The site on this MbtH-like domain-containing protein poses a mixed chemical problem. Greasy side chains lie among charged ones, beside a strand with exposed backbone. An antibody Fv has to cover the nonpolar patches while repaying polar groups for the water they lose.

Target: MSDSEDSETIFRVVVNHEEQYSIWPATRDLPLGWRAEGTEGTRAACLQHIEKVWTDMRPLSLRQAMDGQGGQ

Starting Fv: VH: EVQLVQSGAEVKKPGESLKISCKGSGYDITDDFMGWVRQMPGKGLEWMGFIFPRAGRTNYAPSFQGQVTISADKSISTAYLQWSSLKASDTAMYYCARIRLVDARRLLESWGQGTLVTVSS VL: DIQMTQSPSSLSASVGDRVTITCRASQSINNYLAWYQQKPGKAPKLLIYAASSLQSGVPSRFSGSGSGTDFTLTISSLQPEDFATYYCQQNYKFPLTFGQGTKVEIK

The predicted pose of the binder on its target:
Amino acid sequence: MSDSEDSETIFRVVVNHEEQYSIWPATRDLPLGWRAEGTEGTRAACLQHIEKVWTDMRPLSLRQAMDGQGGQ
Amino acid sequence: EVQLVQSGAEVKKPGESLKISCKGSGYDITDDFMGWVRQMPGKGLEWMGFIFPRAGRTNYAPSFQGQVTISADKSISTAYLQWSSLKASDTAMYYCARIRLVDARRLLESWGQGTLVTVSS
Amino acid sequence: DIQMTQSPSSLSASVGDRVTITCRASQSINNYLAWYQQKPGKAPKLLIYAASSLQSGVPSRFSGSGSGTDFTLTISSLQPEDFATYYCQQNYKFPLTFGQGTKVEIK
Repeated sequence: MSDSEDSETIFRVVVNHEEQYSIWPATRDLPLGWRAEGTEGTRAACLQHIEKVWTDMRPLSLRQAMDGQGGQ
Repeated sequence: EVQLVQSGAEVKKPGESLKISCKGSGYDITDDFMGWVRQMPGKGLEWMGFIFPRAGRTNYAPSFQGQVTISADKSISTAYLQWSSLKASDTAMYYCARIRLVDARRLLESWGQGTLVTVSS
Repeated sequence: DIQMTQSPSSLSASVGDRVTITCRASQSINNYLAWYQQKPGKAPKLLIYAASSLQSGVPSRFSGSGSGTDFTLTISSLQPEDFATYYCQQNYKFPLTFGQGTKVEIK
């Protein structure tokens, strides 16, 4: 998939069980191990959304272990 | 054409600081991740971590957390790998690689030419 | 972290030989497996993605197979330019991890 074609393609934001993010063409079945997060749009719109919501890029399991140790 | 051009080879002494660079061209580096891979002499490839330059956020492989700093200056399309105090064991080839955010594939499609760092007394 | 184990660590082969390299993941990675080729002094080059898909410009003598935990890279008829080190790499999740490499040498 070329970078120029990405500006016209509709993507879905997808997320895995560790709350790590990617984007996926909206016309394709979801990749194994990933679920739709709910956001769709252009590449730029999806990236803007990911920038907003993926604030801690540590895997979820690590975040939960560290947050549980440091507080409630 | 996507190109990743890295800074030149470095010869350093233990305890010195170092910052090496990787400049991306032919695409917008804020659209993707920039990863770093270490290869010690005669050894295999080791994933170090990456930066998402759009957000300025990083993720490190566990063995590299706290050992190096990955950063970027998106105004000049450049990612950096940095040590505050080099050790002899940091002697290695260091590659940057583009990871496309699309397709959930995490593929290292485009690689820099490598920066050889030699740390010896 | 997902551990990737390659076998063999090295092999010697002649031009024309069929070469098989295996890679095992410590947990299922579905088809999120890539193969890279590296020649001395050069950056790695992507050969195979999604376990079996050939990257553009890669000769058809290279093929990949497998899913889940067991994967294979095959070179059907080894050529002089194929003497290199080969790495598998899972791209199922971060942190990304590589196998230790398989060096293919001239017999």

Both the structures and the binding outcomes here are computed, and none comes from experiment. Numbering is sequential along each chain. Binder residues are marked VH or VL, and unmarked residues belong to the target. Each candidate is made from the incumbent, the best design so far, and compared with it.

## Candidate 1

Problem: What follows from VH R57K in CDR-H2 together with VL Y32F in CDR-L1?

Solution: The candidate is predicted to bind far worse, with no reliable placement. In the incumbent, VH R57 hydrogen-bonds to the backbone of E51 and W54, and VL Y32 to that of L32. Lysine offers fewer donors and phenylalanine lacks the hydroxyl, so either swap could be responsible.

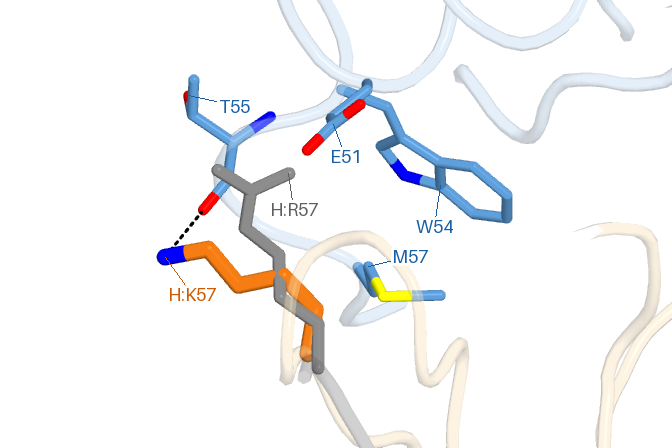
VH R57K near target E51, W54, T55 and M57, with the old side chain gray, the new one orange and target residues blue. Each close-up shows one of several predicted models, with close polar atoms joined by dashes; the text follows the consensus of the predictions, so the two can differ.

## Candidate 2

Problem: How does the Fv fare with VH R54K in CDR-H2 and the charge reversal VH R98D in CDR-H3?

Solution: A much weaker binder is expected, and its position is uncertain. VH R54 normally lies against L47 and E51, while VH R98 pairs with D3. Aspartate might repel D3, but the swaps are not separated.

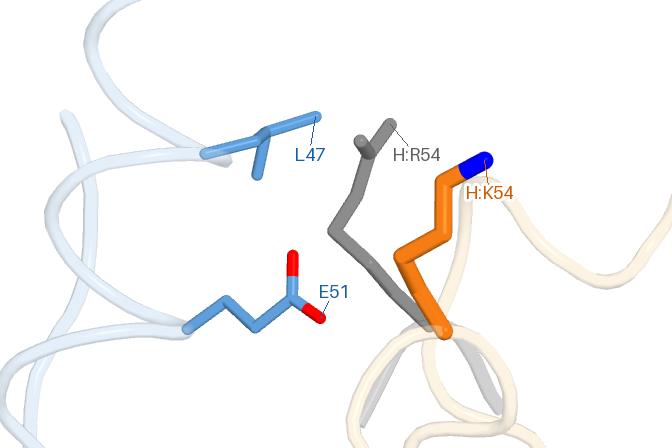
VH R54K near target L47 and E51, with the variant laid onto the earlier design's pose.

## Candidate 3

Problem: What do VH V102I in CDR-H3 and VL N30V in CDR-L1 bring?

Solution: Predicted binding is about unchanged. VH I102 keeps the valine's contacts with F11 and I23 and adds D6, while VL V30 meets L32 as asparagine does. Elsewhere, CDR-H2 gains packing, and R43 loses both its salt bridge to VH D32 and its like-charged neighbour VH R100. Gains and losses may cancel.

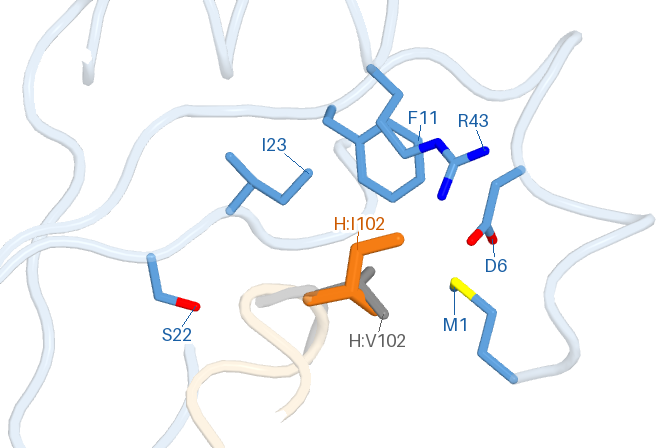
VH V102I among target M1, D6, F11, S22, I23 and R43.

## Candidate 4

Problem: What happens when VH R100V removes a charge from CDR-H3?

Solution: This candidate is predicted to bind worse. The arginine, although close to positive R43, forms salt bridges with D3 and D6 and a hydrogen bond to the M1 backbone. Valine can do neither, but without a dependable pose the cause stays open.

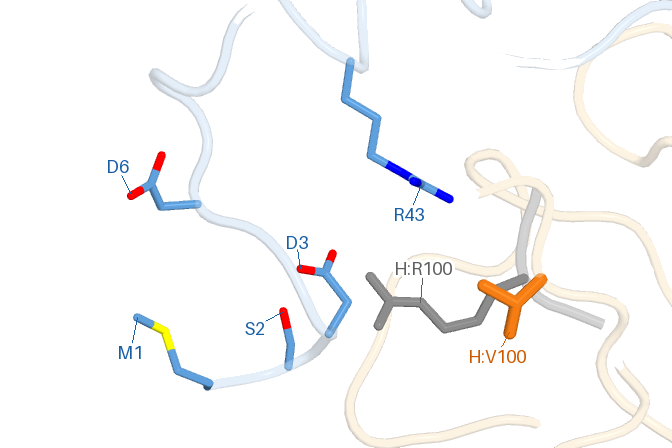
VH R100V with target M1, S2, D3, D6 and R43.

## Candidate 5

Problem: What is the effect of VH L101D in CDR-H3 plus VL F94M in CDR-L3?

Solution: The pair is expected to make a far weaker binder, with no clear docking. VH L101 rests on L47 and VL F94 on Q20, and their backbones hydrogen-bond to S22 and Q20 respectively. Burying a carboxylate against leucine is plausibly costly, though the lost ring may also matter.

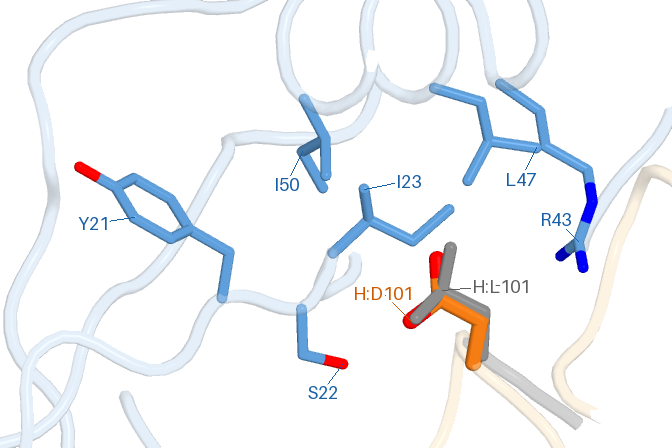
VH L101D among target Y21, S22, I23, R43, L47 and I50.

## Candidate 6

Problem: How does moving a charge between the CDR3 loops, through VH R106I and VL F94R, turn out?

Solution: The result is predicted to bind far worse, and no trustworthy complex emerges. VH R106 lies against W34 in the incumbent, and branched isoleucine may cover that ring poorly. VL R94 also puts a charge where a phenyl ring meets Q20.

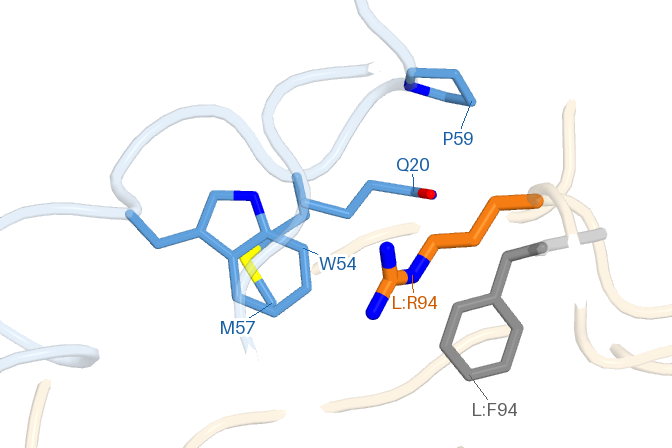
VL F94R near target Q20, W54, M57 and P59.

## Candidate 7

Problem: What does VL Y32F do alone?

Solution: It is expected to give a weaker binder. The hydrogen bond to the L32 backbone disappears, and the ring only grazes L32 and W34, suggesting that the hydroxyl holds it in place. The drop is smaller than in candidate 1, so VH R57K probably adds a cost there.

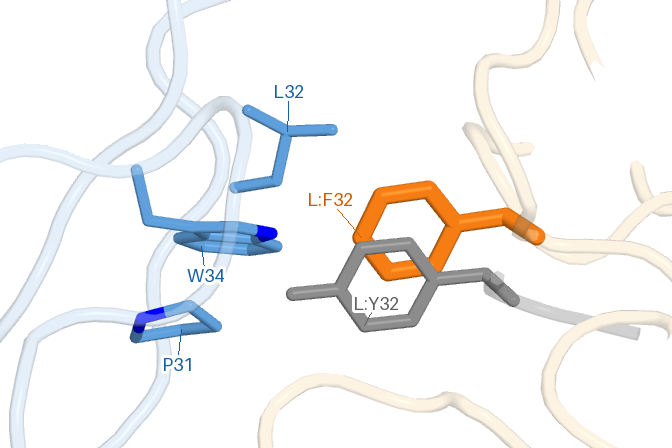
VL Y32F beside target P31, L32 and W34.

## Candidate 8

Problem: What comes of VH D31E and VL Y32D, one in each CDR1?

Solution: The candidate is predicted to bind better and becomes the incumbent. Longer by a methylene, VH E31 keeps L47 and reaches R43, forming a salt bridge. VL D32 gives up the tyrosine's hold on L32. Elsewhere, VH R54 pairs with E51 and VL K93 hydrogen-bonds to S61, while the VH D32–R43 and VH R100–D6 bridges lapse. Neither swap can claim the gain alone.

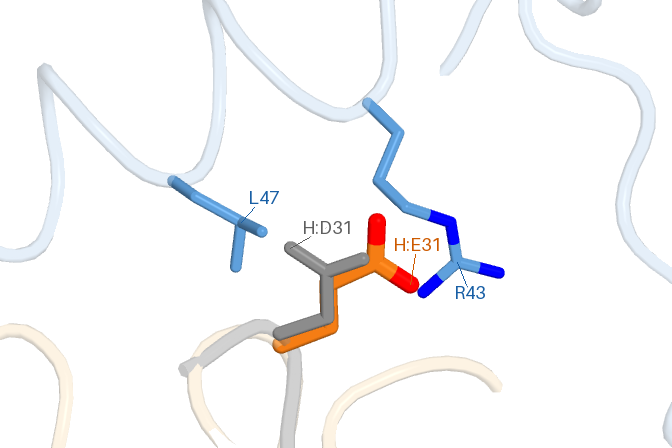
VH D31E with target R43 and L47.

## Candidate 9

Problem: What changes when VH R54G strips a side chain from CDR-H2?

Solution: A far weaker binder is expected, with no settled pose. Arginine suits this helix, laying its hydrocarbon stem on L47 and its charge against E51. Glycine supplies neither and may loosen the loop.

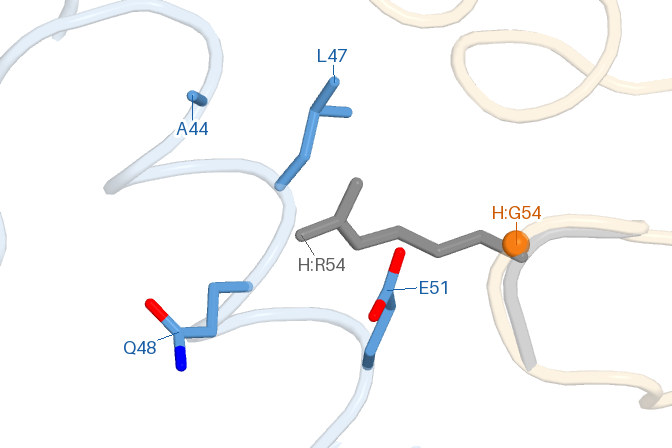
VH R54G facing target A44, L47, Q48 and E51.

## Candidate 10

Problem: How do VH R106L and, in CDR-L1, VL N31G perform?

Solution: Together they are predicted to bind far worse, and the complex is poorly defined. VL N31 only brushes L32 to begin with, so suspicion falls on leucine replacing arginine against W34. Glycine could still unsettle CDR-L1.

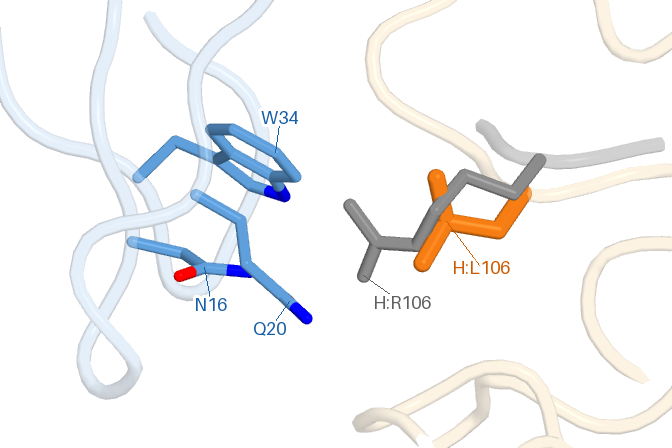
VH R106L near target N16, Q20 and W34.

## Candidate 11

Problem: What does the extra bulk of VH A104L do in CDR-H3?

Solution: It is expected to make a much weaker binder. Alanine nestles against W24 and W34, its backbone hydrogen-bonded to S22. Leucine touches all of these and P31, but the hydrogen bond is gone. The larger side chain probably pushes the loop out of position.

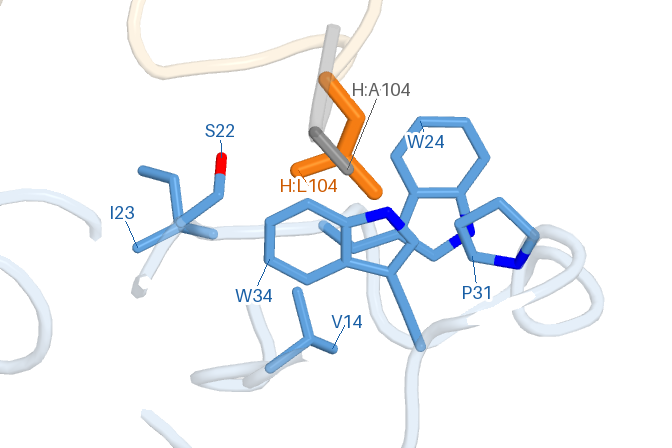
VH A104L among target V14, S22, I23, W24, P31 and W34.

## Candidate 12

Problem: Where does VH R106P with VL F94L leave the design?

Solution: It is predicted to bind far worse and cannot be placed with confidence. VL F94 only skims Q20 and P59 in this incumbent. Proline may fail to cover W34 or may distort CDR-H3, though the swaps remain entangled.

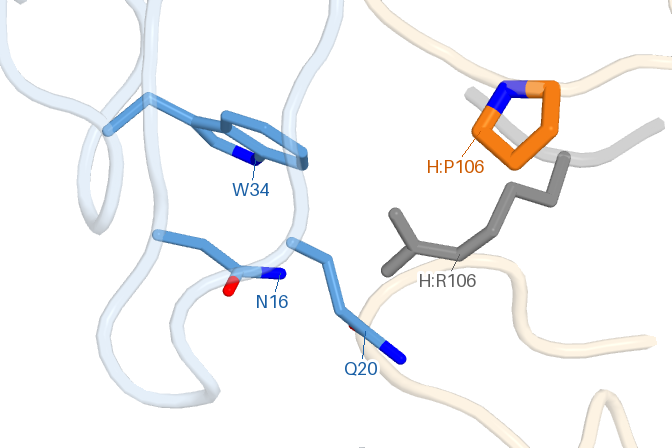
VH R106P near target N16, Q20 and W34.

## Candidate 13

Problem: What results from VH F33L in CDR-H1 and VH R100P in CDR-H3?

Solution: A stronger binder is expected, and it takes over as incumbent. The contacts do not explain why. VH L33 drops the ring's contact with W54 and just grazes M57, while VH P100 abandons the arginine's bonds to S2, D3 and E5. The VH N59–M57 hydrogen bond and VH L101–L47 packing also go.

Relief of repulsion from R43 seems insufficient, since valine removes that charge too and fares worse in candidate 4. Proline may preshape the loop, or VH L33 may deserve the credit.

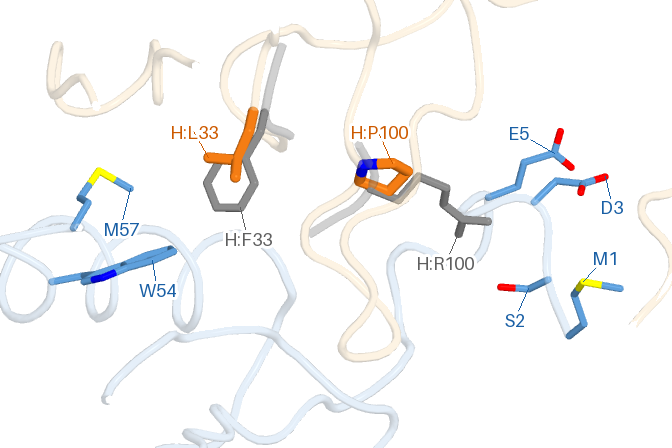
VH R100P and VH F33L with target M1, S2, D3, E5, W54 and M57.

## Candidate 14

Problem: What is the outcome of VH R57K paired with VL K93Y in CDR-L3?

Solution: This candidate is predicted to bind worse. VH K57 still touches M57 but loses T55 and the backbone bonds to E51 and W54. VL Y93 stays against E18 without the lysine's salt bridge or its hydrogen bond to S61. These losses apparently outweigh renewed contact between VH N59 and M57.

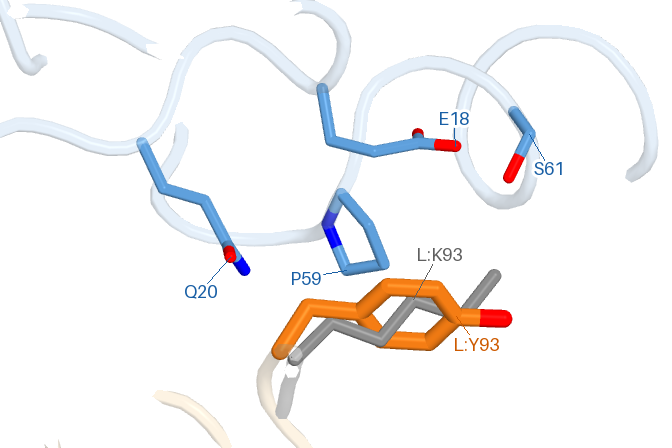
VL K93Y near target E18, Q20, P59 and S61.

## Candidate 15

Problem: How does VL D32M, exchanging an acid for a flexible nonpolar chain, turn out?

Solution: It is expected to be a far weaker binder. Aspartate has no lasting target contact, and methionine makes only glancing ones with L32 and W34, which hardly explains the drop. Taken with VL Y32F, it hints that this position prefers a polar group.

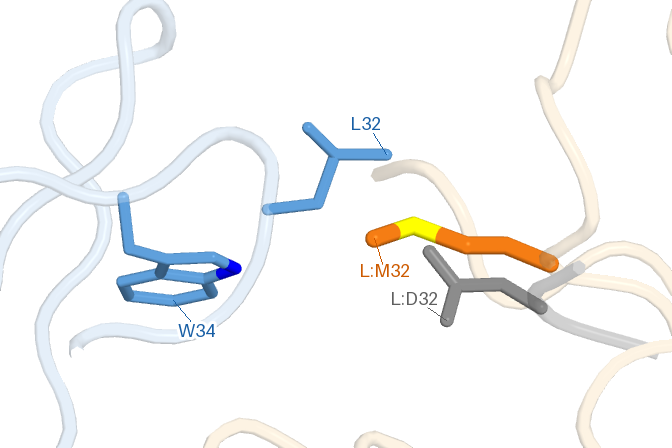
VL D32M beside target L32 and W34.

## Candidate 16

Problem: What happens when VH R57M and VH R106V replace a pair of arginines?

Solution: The Fv is predicted to bind worse, and it docks differently. VH M57 leaves the patch around W54 for W24, P31 and W34, while VH V106 moves from W34 to R28. Methionine cannot make the arginine's hydrogen bonds, which may help fix the original orientation.

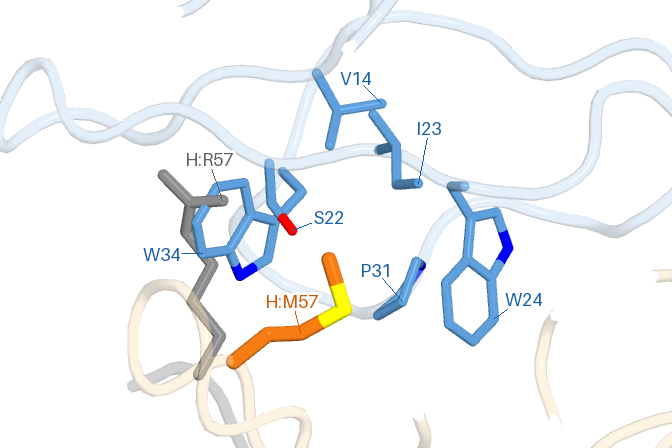
VH R57M near target V14, S22, I23, W24, P31 and W34, with the old binder laid onto the new pose.

## Candidate 17

Problem: What does an aromatic ring do in CDR-H3 through VH R106F?

Solution: The candidate is predicted to bind better and becomes the incumbent. VH F106 keeps W34 and adds Q20 and W54. Hydrogen bonds form from VH A104 to W34 and VH N59 to M57, though the VH E31–R43 bridge and VH D103–W24 contact are lost. A broad, flat group, as arginine also has, seems to suit these tryptophans. Isoleucine, leucine, proline and valine lack one, although each is tested only alongside another swap.

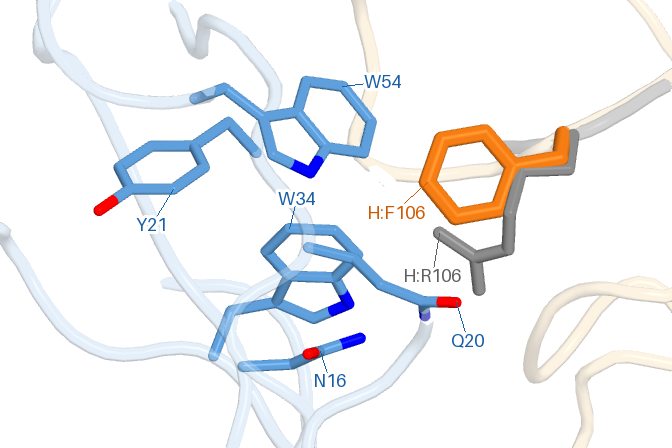
VH R106F among target N16, Q20, Y21, W34 and W54.

## What the target wants

Candidate 17 is the best overall, carrying VH D31E, VH F33L, VH R100P, VH R106F and VL Y32D. It is predicted to bind far better than the starting Fv, with a confidently modelled interface.

Final Fv: VH: EVQLVQSGAEVKKPGESLKISCKGSGYDITEDLMGWVRQMPGKGLEWMGFIFPRAGRTNYAPSFQGQVTISADKSISTAYLQWSSLKASDTAMYYCARIPLVDARFLLESWGQGTLVTVSS VL: DIQMTQSPSSLSASVGDRVTITCRASQSINNDLAWYQQKPGKAPKLLIYAASSLQSGVPSRFSGSGSGTDFTLTISSLQPEDFATYYCQQNYKFPLTFGQGTKVEIK

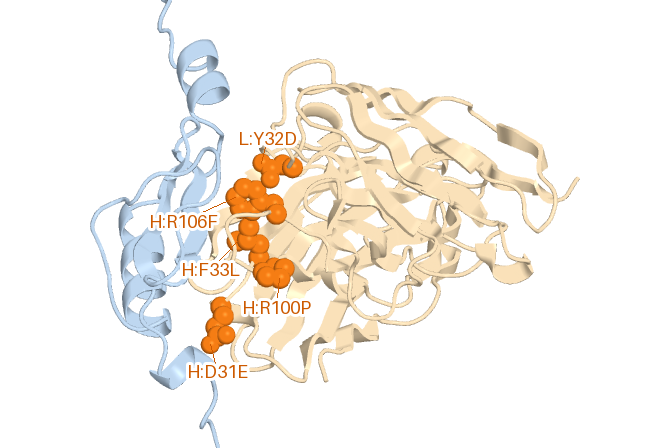
The final complex, with the target pale blue, the binder pale orange and side chains that differ from the start as orange spheres.

The predictions favor a CDR-H3 whose backbone bonds to S22 and I23, with nonpolar side chains at VH 101 and VH 102 against I50, F11 and I23. The tryptophans call for a small residue at VH 104 and an aromatic ring at VH 106.

Around that core, they favor arginine at VH 54 for L47 and E51, and at VH 57 for the E51 and W54 backbone, with VH F50 and VH F52 covering M57. Lysine at VL 93 suits E18 and S61. Evidence for VH 57, VH 101 and VL 93 comes only from paired swaps.

The models discourage bulk at VH 104, glycine at VH 54, phenylalanine or methionine at VL 32, and, less certainly, an acid at VH 101, aliphatic residues at VH 106 or replacing VL F94. Salt bridges from VH 100 to the target's acidic N-terminus appear dispensable when proline sits there alongside VH L33.